# Editing an antibody Fv against a Lachnospiraceae HPr domain-containing protein

Target, an HPr domain-containing protein (possibly one domain of it): METVKISIPDSEAVNDFVNKTSSFSFDLNLGRGSRIVDAKSFLGVLFLGIGNVCDLSAPKEYMHLVEEKLGEYVVKSASKAS

Starting Fv: VH: EVQLVESGGGLVQPGGSLRLSCAASGFTSGVALLNWVRQAPGKGLEWVSYILTYDDTIYYADSVKGRFTISRDNAKNSLYLQMNSLRAEDTAVYYCARFGMSEEDSGISAHWGQGTLVTVSS VL: DIQLTQSPSSLSASVGDRVTITCQASQDIERFLNWYQQKPGKAPKLLIYDARYLVTGVPSRFSGSGSGTDFTFTISSLQPEDIATYYCQQLTPNGPFTFGGGTKVEIK

Structure prediction before any mutation:
């Protein structure tokens, strides 16, 4: 399992995100701190993910598909926040 | 002690109006999905409307669009349903329900009020 | 609107029996489905979310499965306190939610 940082800014983005994660045949998890939800769960992503930077976890062999399909939500290595 | 308490139900004539309130207490801050769900006497559950507390996204059942308005007051931890142009088929017990992250784990929790009866009759 | 058809509308079973309830959606709803228990005179209680996740504190004899259009709710060993009506609900994003018609479960 590998992780990538993602940001989901609003409820429209949650809908788009979950529609995309639901198209994958493999399991994905969304984490923030000690909390982890199924990244295919509408309610889980809505309540844990909206408006926060989260860890999206997927199998290493599929991470390239995740970054390709969900690239707009991937937080780039940023030198500007803080 | 998480609590949801509905009020504002009663008897009203067809074409009339009522405003339902749902007071929430004991919840921590967090994104929530606030719902109105109704149940006509002897019938099943019918979803009416929701509002998302993050950005106030709202949806209505087709049966109530244009007649009912959901709203909330964050400062008072209250949810409202303004019901206009009431019809006999709106007769039901109305529940408010709050969906959010569980306080205990990474799961989802839901809390419901006791319900308030609305009767629309001549 | 997305319609949900629950089967059966009612059933009668003995304590200890395995009980199965189905919910069929009029279109693909992926896993956007919840299951509720409602006892007479009470508000509904959420048992299962996203087709398969058990709410904390709900007994492990309750389970759910399915995706797409066909969903199953199971009580592995019926208990007297499980007398209730059970509802499915779809929560597909970007739209209104809907409930199934309910399944009344009774003890023989």
């Amino acid at each position: 399992m590998e992780t990538v940082k993602i940001s989901i800014p609003d409820s429209e983005a949650v809908n788009d995100f979950v529609n995309k994660t639901s198209s994958f045949s493999f399991d994905l998890n969304l984490g923030r701190g000690s909390r982890i939800v199924d990244a295919k769960s509408f309610l889980g992503v809505l309540f844990l993910g909206i408006g926060n930077v989260c860890d999206l976890s997927a199998p290493k062999e599929y991470m390239h598909l995740v970054e390709e399909k969900l690239g707009e939500y991937v937080v780039k290595s940023a030198s500007k926040a803080s | 002690e998480v609590q949801l308490v509905e009020s504002g139900g009663g008897l009203v004539q067809p074409g009339g109006s009522l405003r339902l309130s749902c007071a929430a207490s004991g919840f921590t801050s967090g994104v929530a999905l606030l719902n109105w769900v109704r149940q006509a006497p002897g019938k099943g559950l019918e979803w009416v409307s929701y509002i998302l507390t993050y950005d106030d996204t709202i949806y209505y059942a087709d049966s109530v669009k244009g007649r009912f308005t959901i709203s909330r007051d964050n400062a008072k931890n209250s949810l409202y349903l303004q019901m206009n142009s009431l019809r006999a088929e709106d007769t039901a017990v109305y529940y408010c329900a709050r969906f959010g992250m569980s306080e205990e784990d990474s799961g989802i929790s839901a809390h419901w009020g006791q319900g308030t009866l609305v009767t629309v009759s001549s | 609107d997305i319609q949900l058809t629950q089967s059966p509308s009612s059933l009668s079973a003995s304590v200890g029996d395995r009980v199965t309830i189905t919910c069929q959606a009029s279109q693909d709803i992926e896993r956007f489905l919840n299951w509720y228990q409602q006892k007479p005179g009470k508000a509904p209680k959420l048992l299962i979310y996203d087709a398969r996740y058990l709410v904390t504190g709900v007994p492990s004899r309750f389970s759910g499965s399915g995706s797409g259009t066909d969903f199953t709710f199971t009580i592995s060993s019926l208990q007297p306190e499980d007398i209730a009506t059970y509802y499915c609900q779809q929560l597909t994003p970007n739209g209104p939610f809907t409930f199934g018609g309910g399944t009344k479960v009774e003890i023989k």

The site centred on a hydrophobic stretch of target helix carrying Phe42, Leu43, Leu46 and Phe47. Around it lay a strand from Arg35 to Asp38, a second helix with Ser11, Asn15, Val18 and Ser22, and loop residues including Pro9, Lys40, Ser41 and Ile50.

Binder residues are marked HC (heavy chain) or LC (light chain) and numbered sequentially along each chain; unmarked residues are the target's. All structures and outcomes here were computed, and none was measured. Each candidate was built on the parent sequence, meaning the best design up to that point.

## Candidate 1: HC leucine 52 to glycine, HC tyrosine 54 to glutamate, LC arginine 31 to glycine

Predicted binding was far weaker. In CDR-H2, HC Leu52 had rested against Leu46, while HC Tyr54 had covered Ile50 and Gly51 and hydrogen-bonded to the Pro9 backbone. Only a faint touch on Ile50 survived. Uncovering this nonpolar surface probably mattered more than losing the marginal contact of LC Arg31 with Asp38.

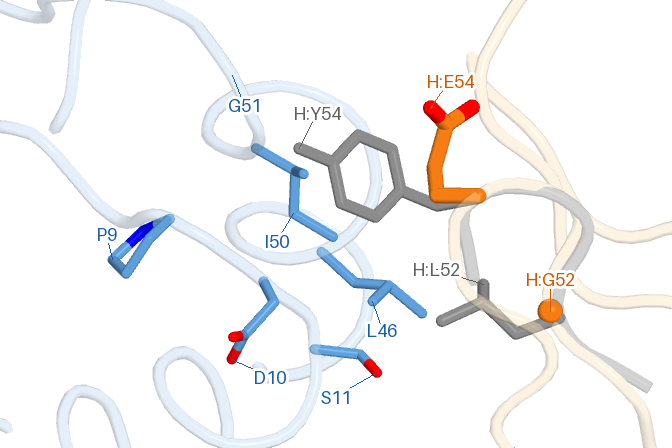
HC tyrosine 54 to glutamate and leucine 52 to glycine near Pro9, Leu46 and Ile50, with old side chains gray, new ones orange and target residues blue. In every panel, a dashed line is a polar contact in that particular model; some don't hold up in repeat predictions, and the text doesn't count them.

## Candidate 2: HC leucine 52 to aspartate, HC isoleucine 108 to serine, LC leucine 91 to tyrosine

The predicted effect was strongly negative, and no reliable pose emerged. The original aliphatic side chains had together covered Leu43, Leu46 and Phe47. A charge beside that greasy patch could be costly, but no single edit could be blamed.

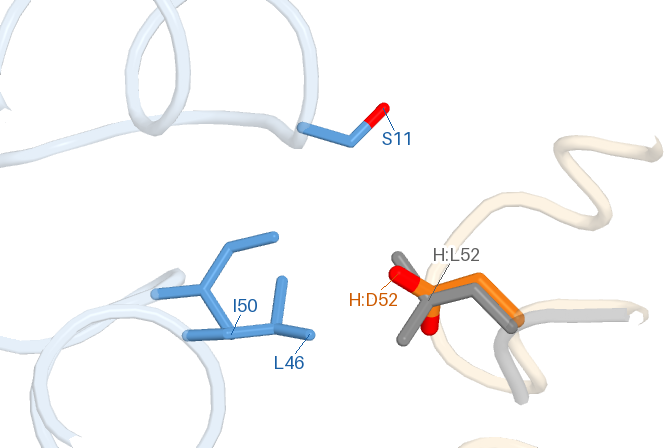
HC leucine 52 to aspartate, overlaid on the parent's pose near Leu46 and Ile50.

## Candidate 3: LC aspartate 50 to isoleucine, LC leucine 91 to phenylalanine, LC proline 93 to leucine

The modelled interaction got weaker. All three new side chains found hydrophobic partners on the central helix, but LC Ile50 in CDR-L2 could not keep the hydrogen bond to Ser41, and LC Leu93 in CDR-L3 left Asn15. Extra nonpolar contact apparently did not compensate.

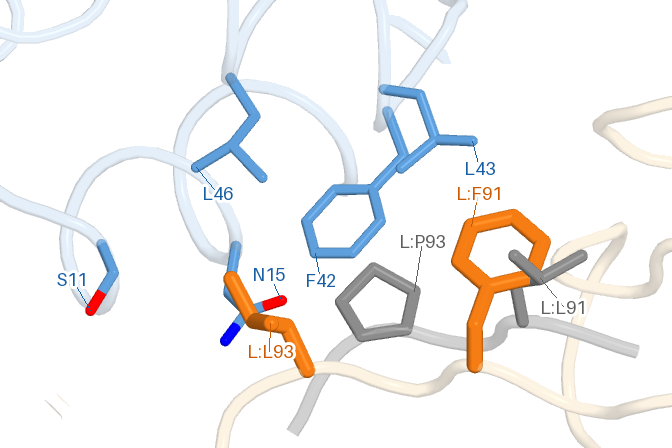
LC proline 93 to leucine and leucine 91 to phenylalanine beside Phe42, Leu43 and Leu46.

## Candidate 4: HC valine 31 to isoleucine, HC tyrosine 54 to leucine, LC phenylalanine 32 to histidine

Predicted binding was essentially unchanged, and the parent sequence stayed. HC Ile31 in CDR-H1 kept Phe47 but lost Ile50, HC Leu54 held Ile50 without the Pro9 hydrogen bond, and LC His32 in CDR-L1 only grazed Val18 and Phe42. The contacts did not explain why these losses were tolerated.

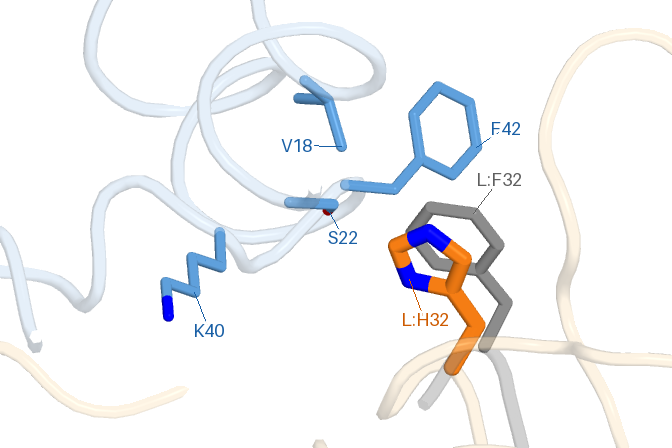
LC phenylalanine 32 to histidine among Val18, Ser22, Lys40 and Phe42.

## Candidate 5: HC leucine 33 to asparagine, HC aspartate 105 to tyrosine

This pair was far inferior by the score and could not be placed with confidence. HC Leu33 in CDR-H1 had sat against Leu46 and Phe47, whereas HC Asp105 in CDR-H3 had merely brushed Arg35. A polar amide facing the hydrophobic centre seemed the likelier problem.

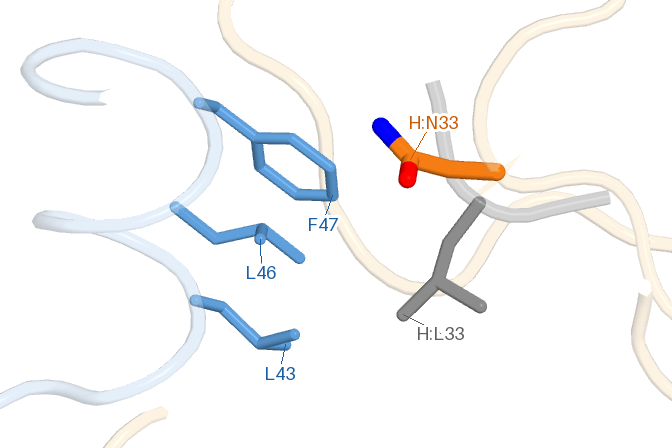
HC leucine 33 to asparagine, overlaid on the parent's pose near Leu46 and Phe47.

## Candidate 6: HC isoleucine 108 to tryptophan, LC arginine 31 to tyrosine

These edits were predicted to weaken binding. HC Trp108 in CDR-H3 met Leu43 and Phe47 just as isoleucine had, so its bulk brought no new partner. LC Tyr31 lost the slight touch on Asp38. Such small contact changes left the cause unclear.

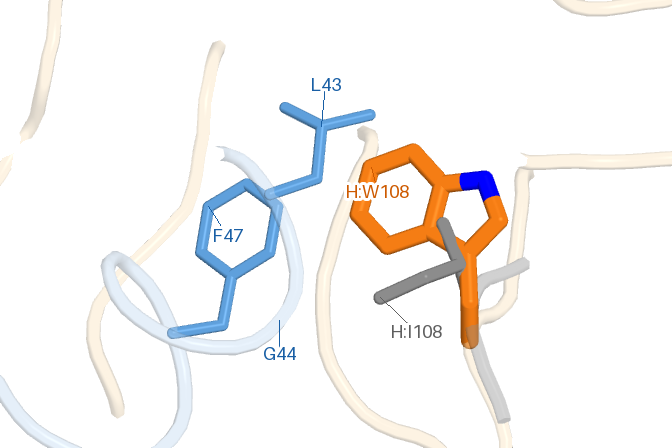
HC isoleucine 108 to tryptophan beside Leu43, Gly44 and Phe47.

## Candidate 7: HC aspartate 55 to glutamate, HC glutamate 103 to glycine, LC aspartate 50 to proline

Predicted binding fell sharply, leaving no trustworthy pose. HC Asp55 had hydrogen-bonded to Ser11 and LC Asp50 to Ser41, while HC Glu103 had only skimmed Arg35. Hydrogen bonds need precise geometry, which a longer acid or a rigid proline may have spoiled.

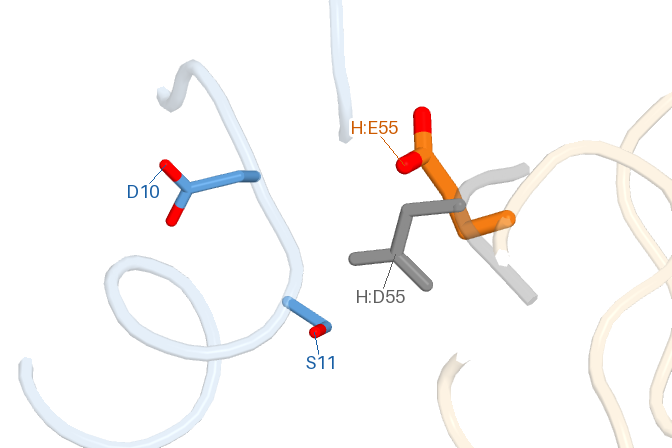
HC aspartate 55 to glutamate, overlaid on the parent's pose near Asp10 and Ser11.

## Candidate 8: LC tyrosine 53 to phenylalanine, LC leucine 91 to glutamine

Predicted binding was stronger, and both edits entered the parent sequence. LC Phe53 in CDR-L2 gave up a hydrogen bond to Asp38 but lay across Asp38, Lys40 and Ser41, while LC Gln91 drew away from Leu43. Elsewhere, HC Gly107 gained a backbone hydrogen bond with Ile36 and LC Tyr49 reached Leu43, though HC Leu52 left Leu46. The ring's broader contact may have helped, but neither edit was tested alone.

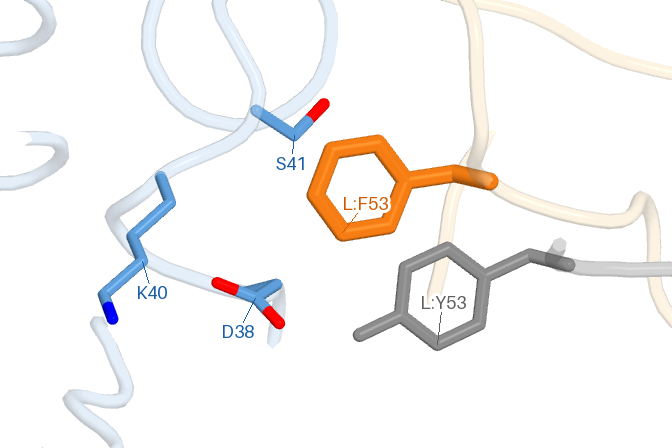
LC tyrosine 53 to phenylalanine beside Asp38, Lys40 and Ser41.

## Candidate 9: HC glycine 100 to threonine, LC phenylalanine 32 to tyrosine

Against the new parent sequence, the predicted effect was negative. LC Tyr32 kept Phe42 and added Val18, and HC Thr100, like glycine, hardly reached Phe47. However, CDR-H3 lost contacts with Ile36 and Val37, perhaps because a branched residue altered the loop's shape.

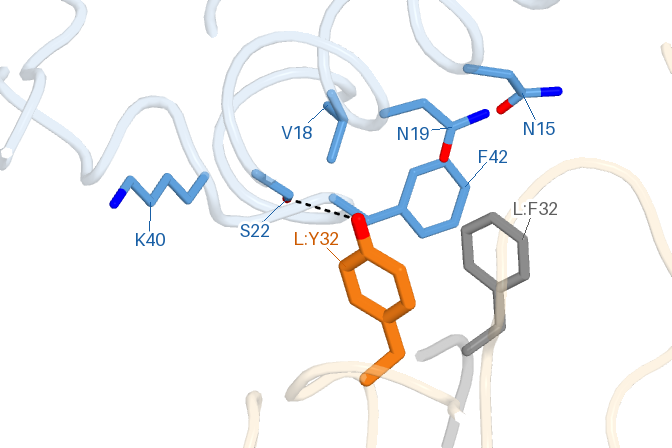
LC phenylalanine 32 to tyrosine near Val18, Lys40 and Phe42.

## Candidate 10: HC methionine 101 to tryptophan, LC phenylalanine 32 to serine, LC tyrosine 49 to isoleucine

The modelled interaction weakened, and the pose moved. HC Trp101 in CDR-H3 held Arg35 and Val37 but lacked methionine's reach to Phe47 and Leu48. LC Ser32 let go of Phe42, and the framework residue LC Ile49 let go of Leu43. Each edit thus withdrew contact from the central helix, a plausible cause.

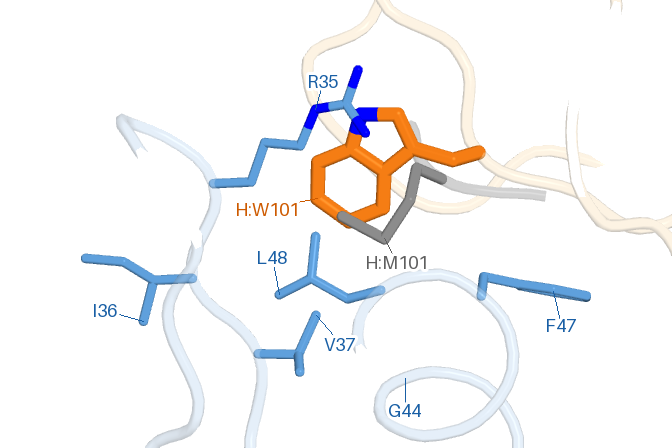
HC methionine 101 to tryptophan among Arg35, Val37, Phe47 and Leu48.

## Candidate 11: HC tyrosine 54 to phenylalanine, LC aspartate 50 to asparagine, LC proline 93 to alanine

Binding was predicted to be much weaker. LC Asp50 had hydrogen-bonded to Ser41 and the backbone of Phe42 and Leu43; asparagine bonded only to the backbone of Lys40 and Phe42. A carboxylate suits the exposed amides at the start of a helix, so losing it may have hurt. HC Phe54 also lost the Pro9 bond, while LC Ala93 retained Phe42.

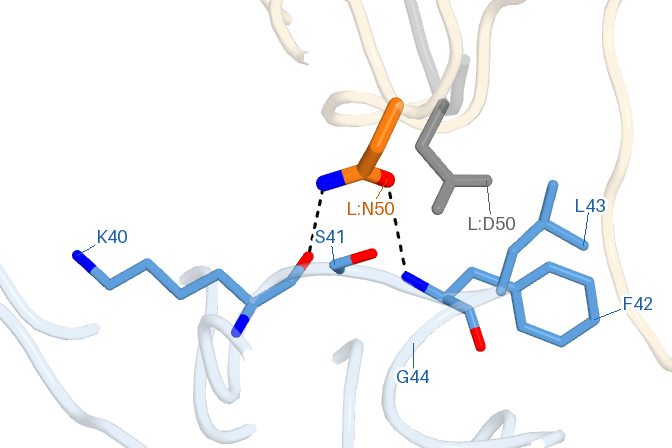
LC aspartate 50 to asparagine beside Lys40, Ser41, Phe42 and Leu43.

## Candidate 12: HC glycine 100 to glutamate, LC phenylalanine 32 to tryptophan, LC glutamine 91 to leucine

This candidate was superior by the score and became the parent sequence. LC Trp32 kept Phe42, added Val18 and hydrogen-bonded to the Lys40 backbone; an indole offers both a broad face and an NH donor. The restored LC Leu91 regained Leu43, while HC Glu100 stayed at the fringe of Phe47. The pose shifted, bringing HC Leu33 and HC Leu52 onto Leu46 and loosening CDR-H3 at Ile36 and Val37. Credit could not be divided among the edits.

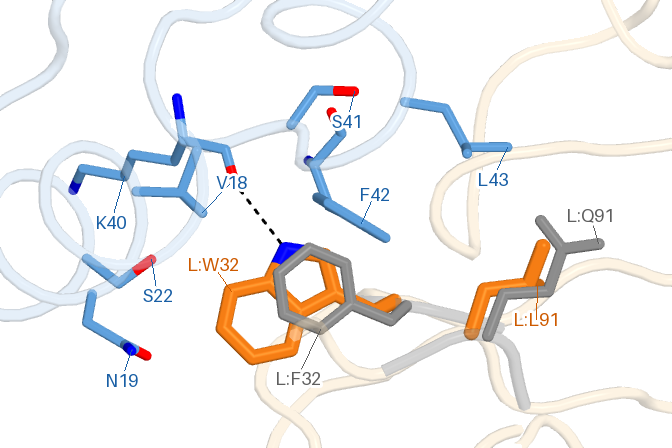
LC phenylalanine 32 to tryptophan and glutamine 91 to leucine near Val18, Lys40, Phe42 and Leu43, with the old binder overlaid on the new pose.

## Candidate 13: HC tyrosine 54 to glutamine, HC methionine 101 to isoleucine, HC serine 106 to tryptophan

The modelled interaction got far weaker. HC Gln54 retained only Ile50, and HC Ile101 kept Phe47 but lost Arg35 and Leu48. HC Trp106 leaned on Arg35 in place of serine's hydrogen bond to the Ile36 backbone, and HC Ser102 lost its bond to Arg35. A poorer fit along the strand probably contributed.

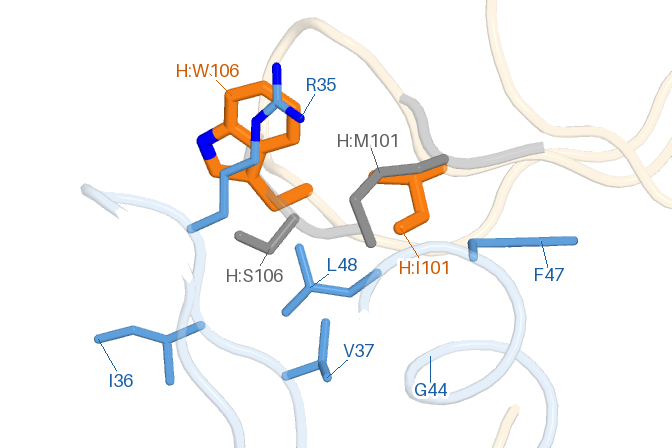
HC methionine 101 to isoleucine and serine 106 to tryptophan near Arg35, Ile36 and Phe47.

## Candidate 14: HC leucine 33 to phenylalanine, HC phenylalanine 99 to tryptophan

The predicted effect was large and negative. HC Phe33 added Phe42 and Leu43 to leucine's partners, but HC Trp99 in CDR-H3 nearly lost Phe47. Two enlarged side chains may have competed for space there, so touching more residues need not mean fitting better.

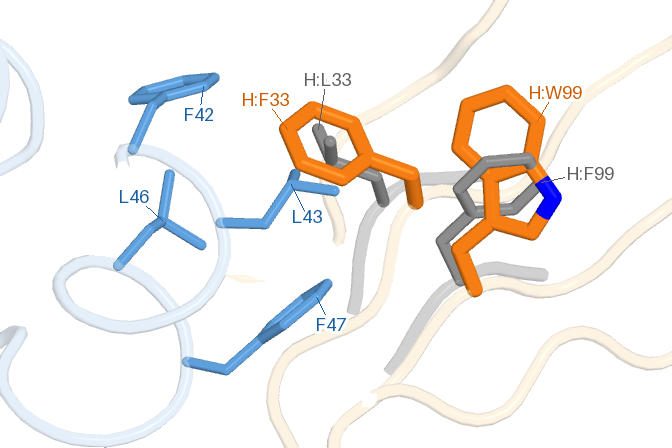
HC leucine 33 to phenylalanine and phenylalanine 99 to tryptophan by Phe42, Leu43, Leu46 and Phe47.

## Candidate 15: HC methionine 101 to leucine, LC glutamate 30 to asparagine

By the score, this pair was inferior. HC Leu101 kept methionine's partners, LC Asn30 in CDR-L1 turned a contact with Ser22 into a hydrogen bond, and LC Arg31 gained a salt bridge to Asp38. Apart from a lost bond between the HC Asp105 backbone and Arg35, the contacts offered little explanation.

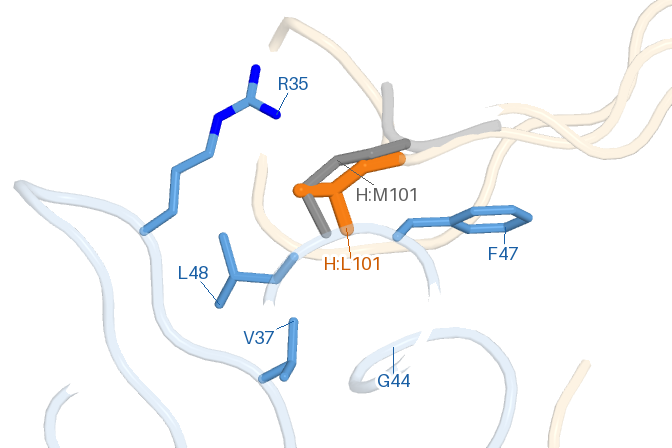
HC methionine 101 to leucine among Arg35, Phe47 and Leu48.

## Candidate 16: HC leucine 33 to proline, HC threonine 57 to glutamine

Predicted binding weakened. HC Pro33 kept Phe47 but not Leu46, and HC Gln57 in CDR-H2 lost threonine's hydrogen bond to Ser11. The pose also changed, separating HC Val31 from Phe47 and HC Tyr54 from Pro9 and Ile50, so the cost likely spread beyond the edited positions.

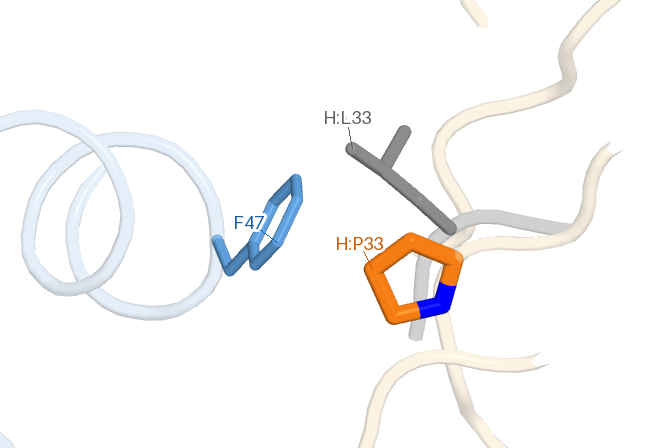
HC leucine 33 to proline beside Phe47, with the old binder overlaid on the new pose.

## Candidate 17: HC leucine 33 to glycine, HC tyrosine 54 to isoleucine, HC glutamate 100 to leucine

Together these were predicted to weaken binding greatly, and the pose was too uncertain to read. Glycine removed the side chain that had covered Leu46 and Phe47, making it a reasonable suspect. Isoleucine also lacked the hydroxyl for bonding to Pro9, whereas HC Glu100 had had little contact to lose.

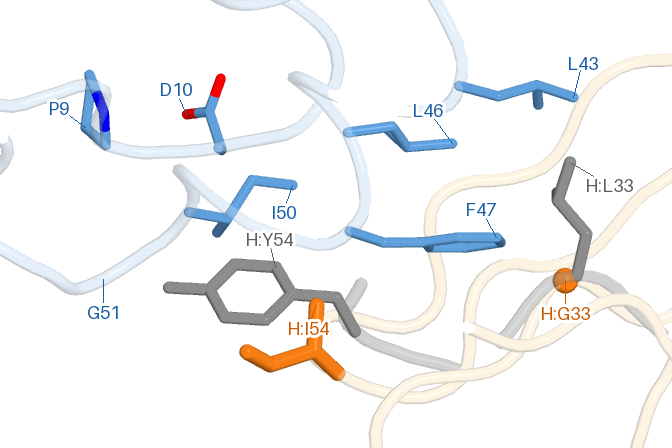
HC tyrosine 54 to isoleucine and leucine 33 to glycine, overlaid on the parent's pose near Pro9, Leu46, Phe47 and Ile50.

## Candidate 18: HC glutamate 100 to aspartate, HC isoleucine 108 to threonine

The predicted effect was roughly neutral, and neither edit was kept. HC Asp100 remained peripheral to Phe47, and HC Thr108 only brushed Leu43 and Phe47, where isoleucine had sat firmly. Threonine's similar branched shape may have made that tolerable.

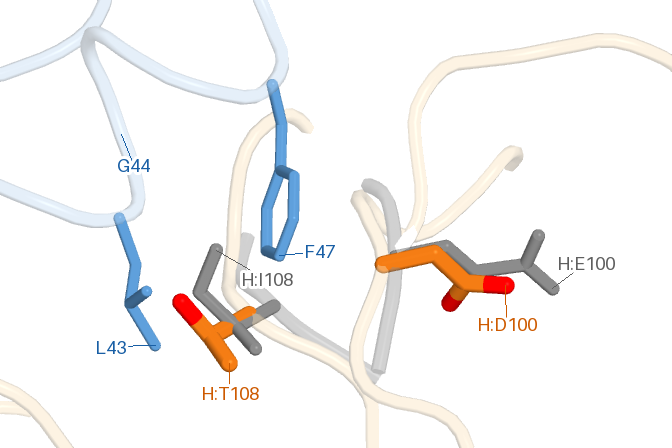
HC isoleucine 108 to threonine and glutamate 100 to aspartate near Leu43 and Phe47.

## The final design and what the target wants

The best design was candidate 12, with far stronger predicted binding than the start and a confidently modelled interface. It carried LC tyrosine 53 to phenylalanine, HC glycine 100 to glutamate and LC phenylalanine 32 to tryptophan, with LC Leu91 restored.

Final sequence: VH: EVQLVESGGGLVQPGGSLRLSCAASGFTSGVALLNWVRQAPGKGLEWVSYILTYDDTIYYADSVKGRFTISRDNAKNSLYLQMNSLRAEDTAVYYCARFEMSEEDSGISAHWGQGTLVTVSS VL: DIQLTQSPSSLSASVGDRVTITCQASQDIERWLNWYQQKPGKAPKLLIYDARFLVTGVPSRFSGSGSGTDFTFTISSLQPEDIATYYCQQLTPNGPFTFGGGTKVEIK

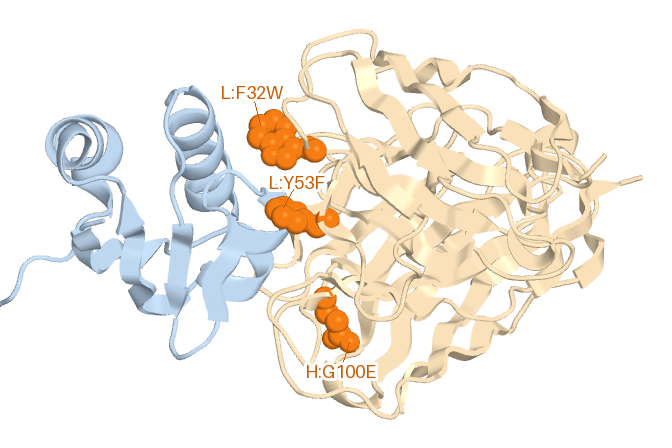
The final complex, with the target pale blue, the binder pale orange and side chains that differ from the start as orange spheres.

The predictions favored close-fitting hydrophobic cover for the central helix: HC Leu33 and HC Leu52 on Leu46, HC Phe99 on Phe47, LC Leu91 on Leu43, and flexible HC Met101 spanning Arg35, Phe47 and Leu48. Beside Val18 and Phe42, the preferred design used a large aromatic with a donor, LC Trp32.

Around the rim they favored short hydrogen-bonding side chains: LC Asp50 at Ser41, HC Asp55 and HC Thr57 at Ser11, and HC Ser106 at the Ile36 backbone. HC Tyr54 covered Ile50 and HC Ile108 covered Leu43 and Phe47, although leucine and threonine, respectively, were tolerated there.

Because edits always came in groups, these preferences remain inferences. Still, every candidate that replaced HC Leu33, HC Leu52, HC Met101 or LC Asp50 had weaker predicted binding. The predictions argued against shrinking those leucines or making them polar, forcing tryptophan into CDR-H3, and trading the rim's hydrogen bonds for bulk.